Client: The target is an N-acetyltransferase from the TACK group of archaea, possibly just one domain of it.

Target sequence: MVEMEDIEEFPQLETDRLFLREMTIDDLKFYFRHFNNDKIVEGSCFPGPKSIEAARKELELYCIKPFKENRGIRWAIVRKAEGELIGTCGFYAWNKTAYRAEIGYDLNPAHWGQGIMTEALHAVLDYGFDRMGLNRIQAIIDSKNIRSMKVVRRLGFKKEGVLRENSYFNGQFRDEVCFSLLKNEWTKS

Starting minibinder: MKITERQMRKIFRYSVQESTDEEFEDIAEWYKQLEEAESVDEFMETEAAEEFLDFYRKRVLGE

Co-folded model of the target and the binder:
């Protein structure tokens, strides 16, 4: 019986300007402030944690446990020049039998407009296709979040369609847009 | 009953925010089972989903 070895250590990634590292409980203050930033909340249409205790639970549940339990991964995005934690990105909804995952990402608005998320996601996509063995990576983005849609378009994702009224946020039904990227589209580029 | 993946993620987010530390341990196990399922539809067939949605109705929706 032959098994492929699981990855024991969190895969740190590095780009020209960024370190992508494991999130730990020491990131709790960042998590609370970042995910209560109005522009982050508006873009994701997910409520921010109402207390530091709720933030701790979210950090554990969404950012730390998935890698430990071999069901997903979330990187902290650190800008090298300042040593500053400025955002997160990673894979969730990992369907291992379909070789598919969803990608999510968020960046401190002070760092927008500099190509940082595209730079980070290039490394993350390499990891997803090469190390996680993914065939399809998809992104579901609120139809009004033009900034996030531009990021995935720059990375070569293709728009598949509009999921009409696929979410509900702040008393309103919201349209979402599905984008996808296939392994053979990435490796050719 | 059809619940989209996006709706399910929001239900979990609200449930985490309303939980005590003891309730959180249950939520974490239910979420693990959601993520290990092949789809939200498959998760909805499980006893874990039934337990989780009962929790959500009582603790988050006040039912």
């Amino acid at each position: 019986m032959v098994e492929m070895e699981d990855i024991e250590e969190f895969p740190q990634l590095e780009t020209d300007r960024l370190f992508l590292r494991e999130m730990t409980i020491d990131d709790l203050k960042f998590y609370f402030r970042h995910f209560n930033n109005d522009k982050i909340v508006e873009g994701s249409c997910f409520p921010g944690p109402k207390s530091i205790e709720a933030a701790r639970k979210e950090l554990e549940l969404y950012c730390i446990k998935p890698f430990k339990e071999n069901r997903g991964i979330r990187w902290a995005i650190v800008r090298k020049a300042e040593g500053e934690l400025i955002g997160t990105c990673g894979f969730y909804a990992w369907n291992k039998t379909a070789y598919r995952a969803e990608i999510g990402y968020d960046l401190n608005p002070a760092h927008w407009g500099q190509g940082i998320m595209t730079e980070a996601l290039h490394a993350v996509l390499d990891y997803g296709f090469d190390r996680m063995g993914l065939n399809r990576i998809q992104a579901i983005i609120d139809s009004k979040n033009i900034r996030s849609m531009k990021v995935v378009r720059r990375l070569g994702f293709k728009k598949e369609g509009v999921l009409r009224e696929n979410s509900y946020f702040n008393g309103q039904f919201r349209d979402e847009v599905c984008f996808s990227l296939l392994k053979n589209e990435w490796t050719k580029s | 009953m059809k619940i989209t993946e996006r709706q399910m993620r929001k239900i979990f987010r609200y449930s985490v925010q309303e939980s005590t530390d003891e309730e959180f341990e249950d939520i974490a196990e239910w979420y693990k089972q959601l993520e290990e399922a092949e789809s939200v539809d498959e998760f909805m067939e499980t006893e874990a989903a039934e337990e989780f949605l009962d929790f959500y109705r009582k603790r988050v929706l006040g039912e």

What is the site like?

Consultant: It spans a target loop around Phe46, a helical stretch including Lys57, Glu58, Leu61 and Tyr62, and nearby Arg71, Tyr92 and Glu176. Two binder helices face it. Every structure and binding effect here is computed, not measured.

Client: What does changing the binder's glutamate 35 to lysine do?

Consultant: Computed binding goes down. Glu35, in the second helix, forms a salt bridge with the target's Arg71. Lysine still touches Arg71 but loses the bridge, and probably suffers from placing one positive charge beside another.

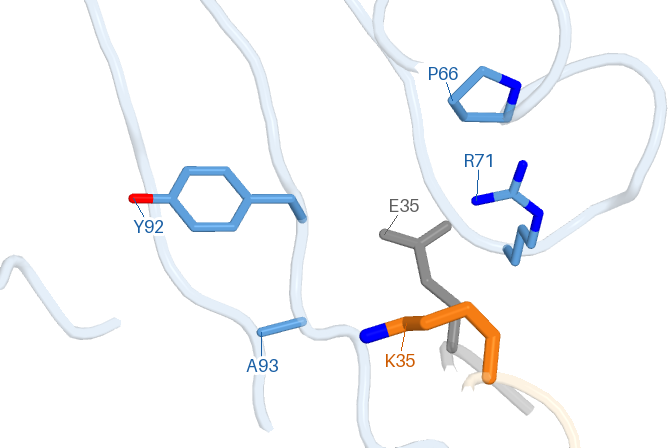
Glutamate 35 to lysine near the target's Arg71 and Tyr92, with the old side chain gray, the new one orange and target residues blue. The close-ups each come from a single predicted structure, whose polar contacts are dashed; the text counts only contacts that most of the models share.

Client: And alanine 28 to leucine, in the same helix?

Consultant: That is predicted to bind far worse. Ala28 only grazes the target's Leu61 and Lys65, and with leucine the binder has no reliable placement. There may be too little room for the larger side chain.

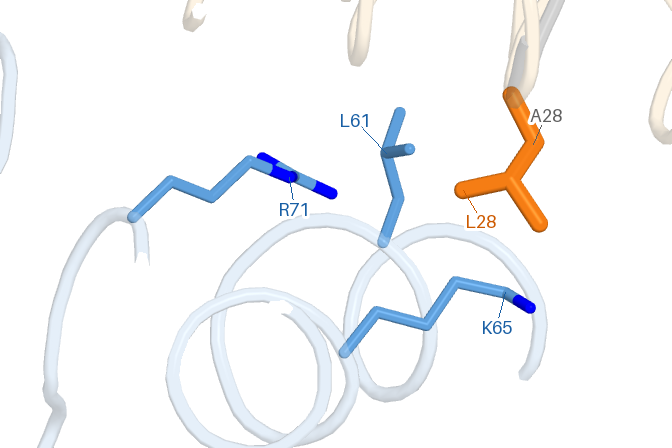
Alanine 28 to leucine, laid onto the earlier pose, with the target's Leu61, Lys65 and Arg71.

Client: What about lysine 10 to arginine, in the first helix?

Consultant: Computed binding goes up sharply, and this becomes the running best. Lys10 lies against the target's Phe46 and hydrogen-bonds to the backbone of Cys45. Arginine keeps both, adds a hydrogen bond to the target's Tyr168 backbone and contacts Ser167. Its broad guanidinium group, rich in hydrogen-bond donors, seems able to link these two parts of the site.

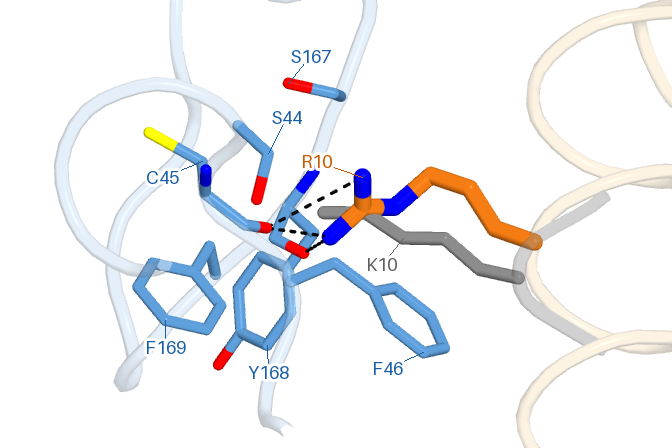
Lysine 10 to arginine, with the target's Cys45, Phe46, Ser167 and Tyr168.

Client: With Arg10 in place, how does tyrosine 14 to histidine fare?

Consultant: Predicted binding is about level, so the running best stands. Tyr14, one turn along from Arg10, rests on the target's Phe46 and Pro47, whereas histidine just brushes Phe46. The full tyrosine contact appears dispensable.

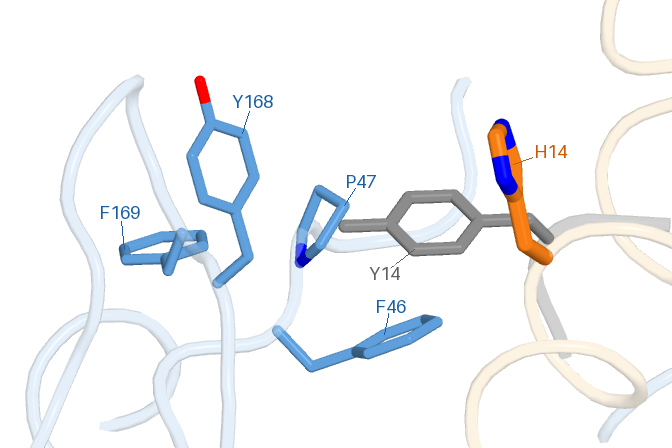
Tyrosine 14 to histidine, with the target's Phe46 and Pro47.

Client: And tyrosine 14 to arginine?

Consultant: The change is computed to be strongly unfavorable. Arginine keeps no lasting contact with the target. Given the histidine result, this patch may accept a compact aromatic ring but not a long, charged chain.

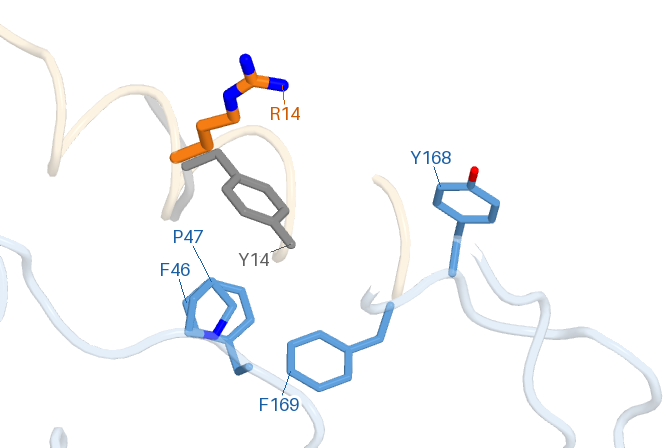
Tyrosine 14 to arginine, with the target's Phe46 and Pro47.

Client: What happens with arginine 13 to lysine?

Consultant: It is predicted to bind much worse. Arg13, in the first helix, lies against the target's Phe46 and Tyr62, forms a salt bridge with Glu58 and hydrogen-bonds to Tyr62 through its backbone. Lysine holds none of these. The binder's Gln17 also loses hydrogen bonds to the target's Pro47 and Glu58, and its Asp21 loses a salt bridge to Arg56. Positive charge alone is apparently not enough.

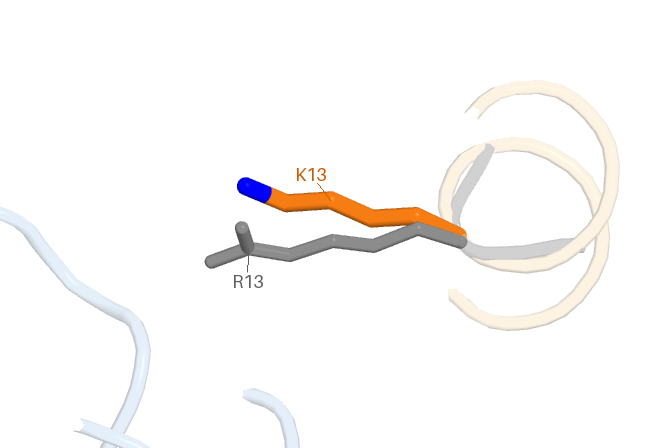
Arginine 13 to lysine, with the old binder laid onto the new pose and no target residue near enough to draw.

Client: How about its neighbor, phenylalanine 12 to methionine?

Consultant: Computed binding drops steeply. Either residue only skims the target's Tyr62, so the contacts don't explain it. The ring might help hold the binder's own helices together.

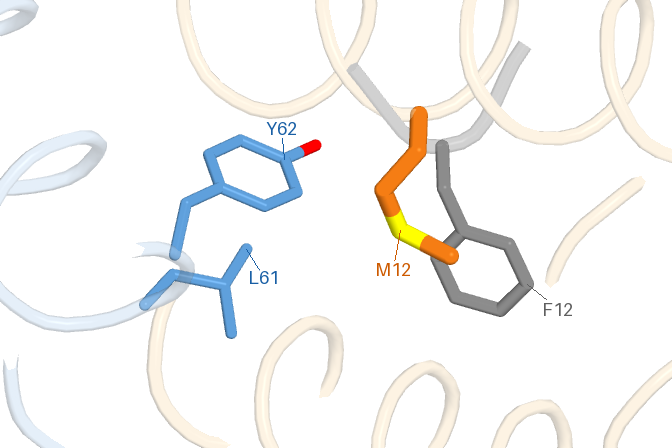
Phenylalanine 12 to methionine, with the target's Leu61 and Tyr62.

Client: And serine 19 to valine, in the loop between the helices?

Consultant: That step is computed to be unfavorable. Valine keeps serine's backbone hydrogen bond to the target's Lys57 and adds contact with it. The second helix also gains contacts, though the binder's Tyr31 loses touch with the target's Arg71. Perhaps a branched, nonpolar residue fits this turn poorly. More contact need not improve a prediction.

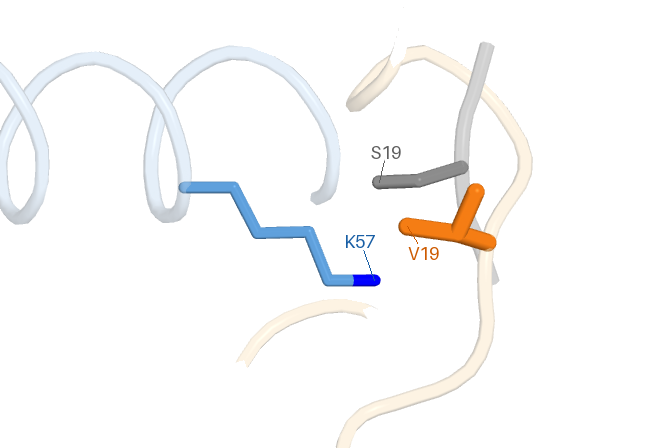
Serine 19 to valine, with the target's Lys57.

Client: What does glutamate 18 to serine give?

Consultant: The variant is predicted to bind worse. At this end of the first helix, neither residue stays in contact with the target, leaving the cause open. Serine's weaker preference for helices is one possibility.

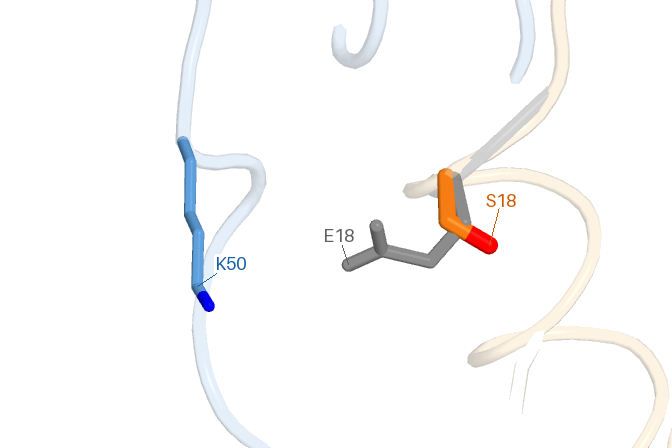
Glutamate 18 to serine, with the target's Lys50.

Client: What about arginine 9 to asparagine?

Consultant: Computed binding goes down. Arg9 extends from the first helix to the target's Tyr92 and Ala93, while asparagine touches Phe46 instead and is probably too short to reach them. The binder's Glu5 and Asp21 also end up near like charges, the target's Glu102 and Glu53.

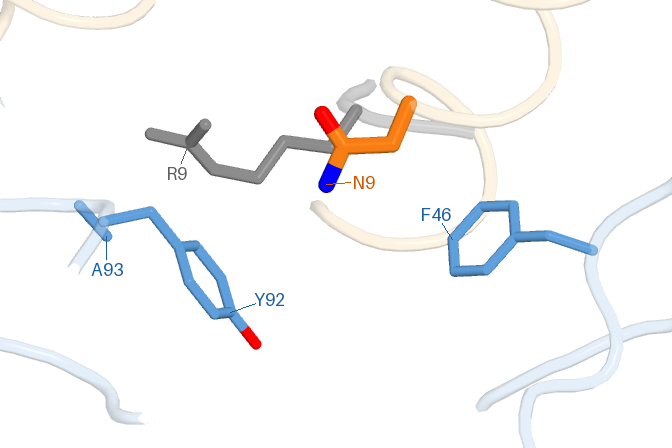
Arginine 9 to asparagine, with the target's Phe46, Tyr92 and Ala93.

Client: And phenylalanine 24 to lysine, in the second helix?

Consultant: It is computed to be highly unfavorable. Phe24 nestles against the target's Leu61 and Lys57, and the lysine variant yields no trustworthy pose. The likely cost is losing nonpolar cover for Leu61 while bringing a positive charge toward Lys57.

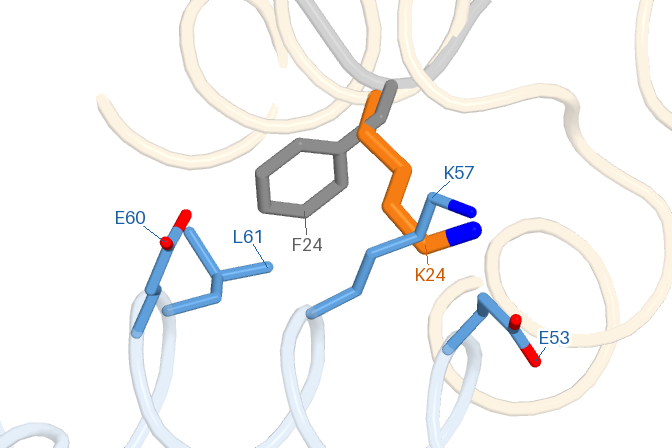
Phenylalanine 24 to lysine, laid onto the earlier pose, with the target's Lys57, Glu60 and Leu61.

Client: How does lysine 2 to asparagine turn out?

Consultant: This one is predicted to bind better, and joins Arg10 in the running best. Neither residue holds a contact with the target, so the interface offers no explanation. Asparagine often caps the start of a helix, and might do so here.

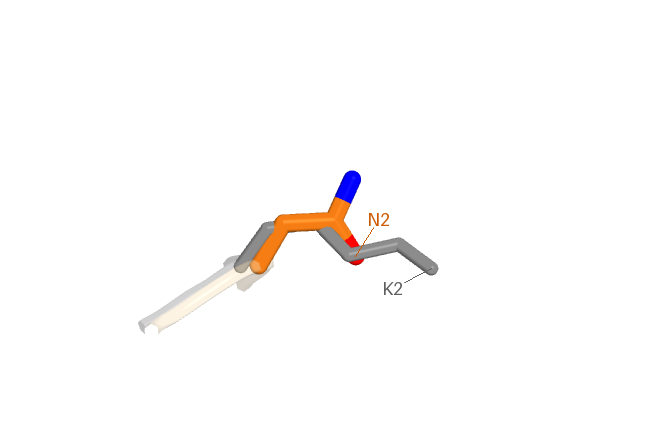
Lysine 2 to asparagine, with no target residue near enough to draw.

Client: From that design, what about glutamate 35 to aspartate?

Consultant: Computed binding goes up, making this the running best. In the preceding design, Glu35 touches the target's Arg71 without the salt bridge it had at the start. Aspartate forms that bridge, perhaps because its shorter chain positions the charge better. Together with the lysine result, this suggests a preference for negative charge here. The binder's Lys32 and Glu38 also gain contact with the target's Arg71 and Thr97 respectively, though its Arg6 loses a bridge to the target's Glu102.

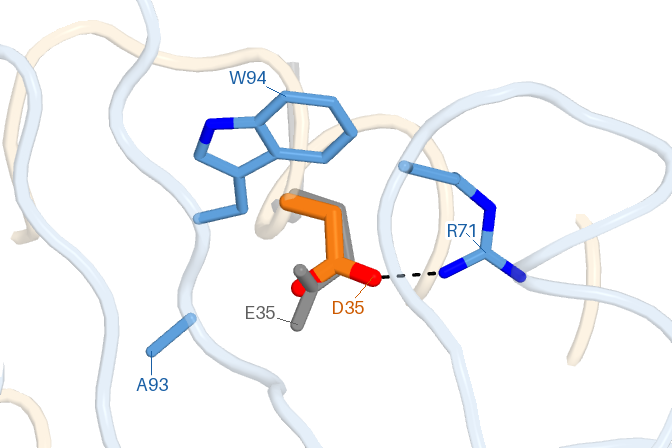
Glutamate 35 to aspartate, with the target's Arg71, Ala93 and Trp94.

Client: And arginine 13 to tryptophan?

Consultant: Predicted binding is far worse. Tryptophan contacts the target's Phe46 and Pro47 and hydrogen-bonds to Glu58 and the Pro47 backbone, but gives up arginine's salt bridge and its hold on Tyr62. The binder's Arg9, Tyr14 and Gln17 lose contacts too. Since lysine also fares poorly, the position seems to need arginine's shape and charge together.

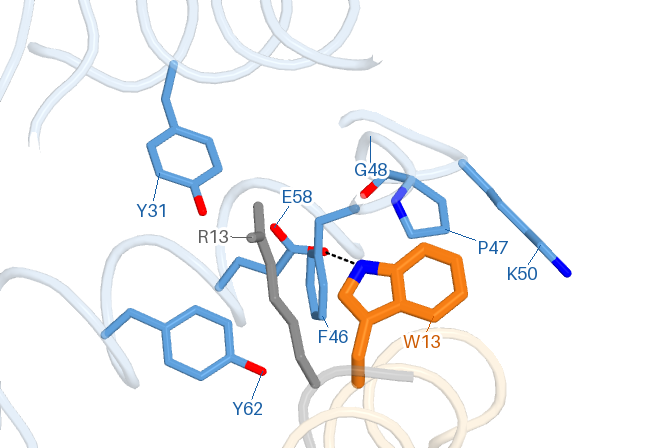
Arginine 13 to tryptophan, with the target's Phe46, Pro47, Glu58 and Tyr62.

Client: What does lysine 32 to aspartate do?

Consultant: Computed binding falls a long way. Lys32, in the second helix, lies along the target's Glu69 and Arg71, and with aspartate the binder's position becomes uncertain. A short acidic side chain may lose that contact and be repelled by Glu69.

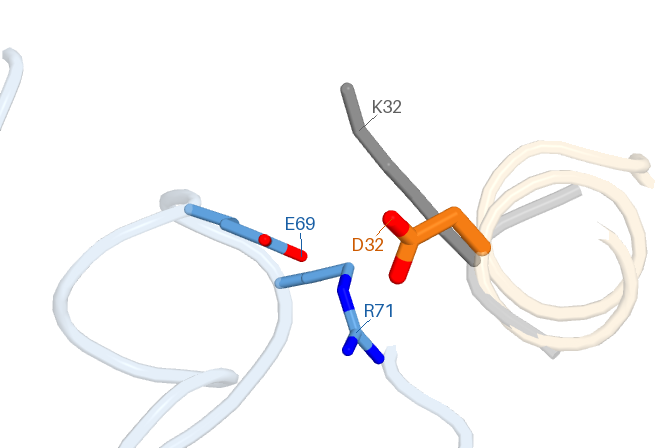
Lysine 32 to aspartate, laid onto the earlier pose, with the target's Glu69 and Arg71.

Client: Which design is best overall?

Consultant: The one combining lysine 10 to arginine, lysine 2 to asparagine and glutamate 35 to aspartate. It is predicted to bind far better than the start, with a confidently modelled interface.

Final sequence: MNITERQMRRIFRYSVQESTDEEFEDIAEWYKQLDEAESVDEFMETEAAEEFLDFYRKRVLGE

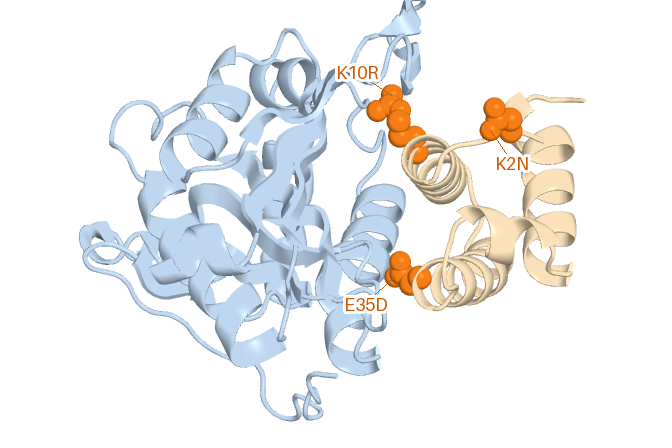
The final complex, with the target pale blue, the binder pale orange and side chains that differ from the start as orange spheres.

Client: So what does this target want from a binder?

Consultant: On the binder's first helix, the predictions favor arginines: Arg9 reaching the target's Tyr92, Arg10 bonding to the Cys45 and Tyr168 backbones, and Arg13 pairing with Glu58 beside Phe46 and Tyr62. Binder position 14 accepts tyrosine or histidine. On the second helix, they favor nonpolar Phe24 against the target's Leu61, small Ala28, long Lys32 beside Glu69, and acidic Asp35 facing Arg71. They also prefer the binder's Asn2, Phe12, Glu18 and Ser19, for less clear reasons.

They argue against positive charge at binder positions 14, 24 and 35, bulk at 28, aspartate at 32, and replacing Arg13, even with lysine.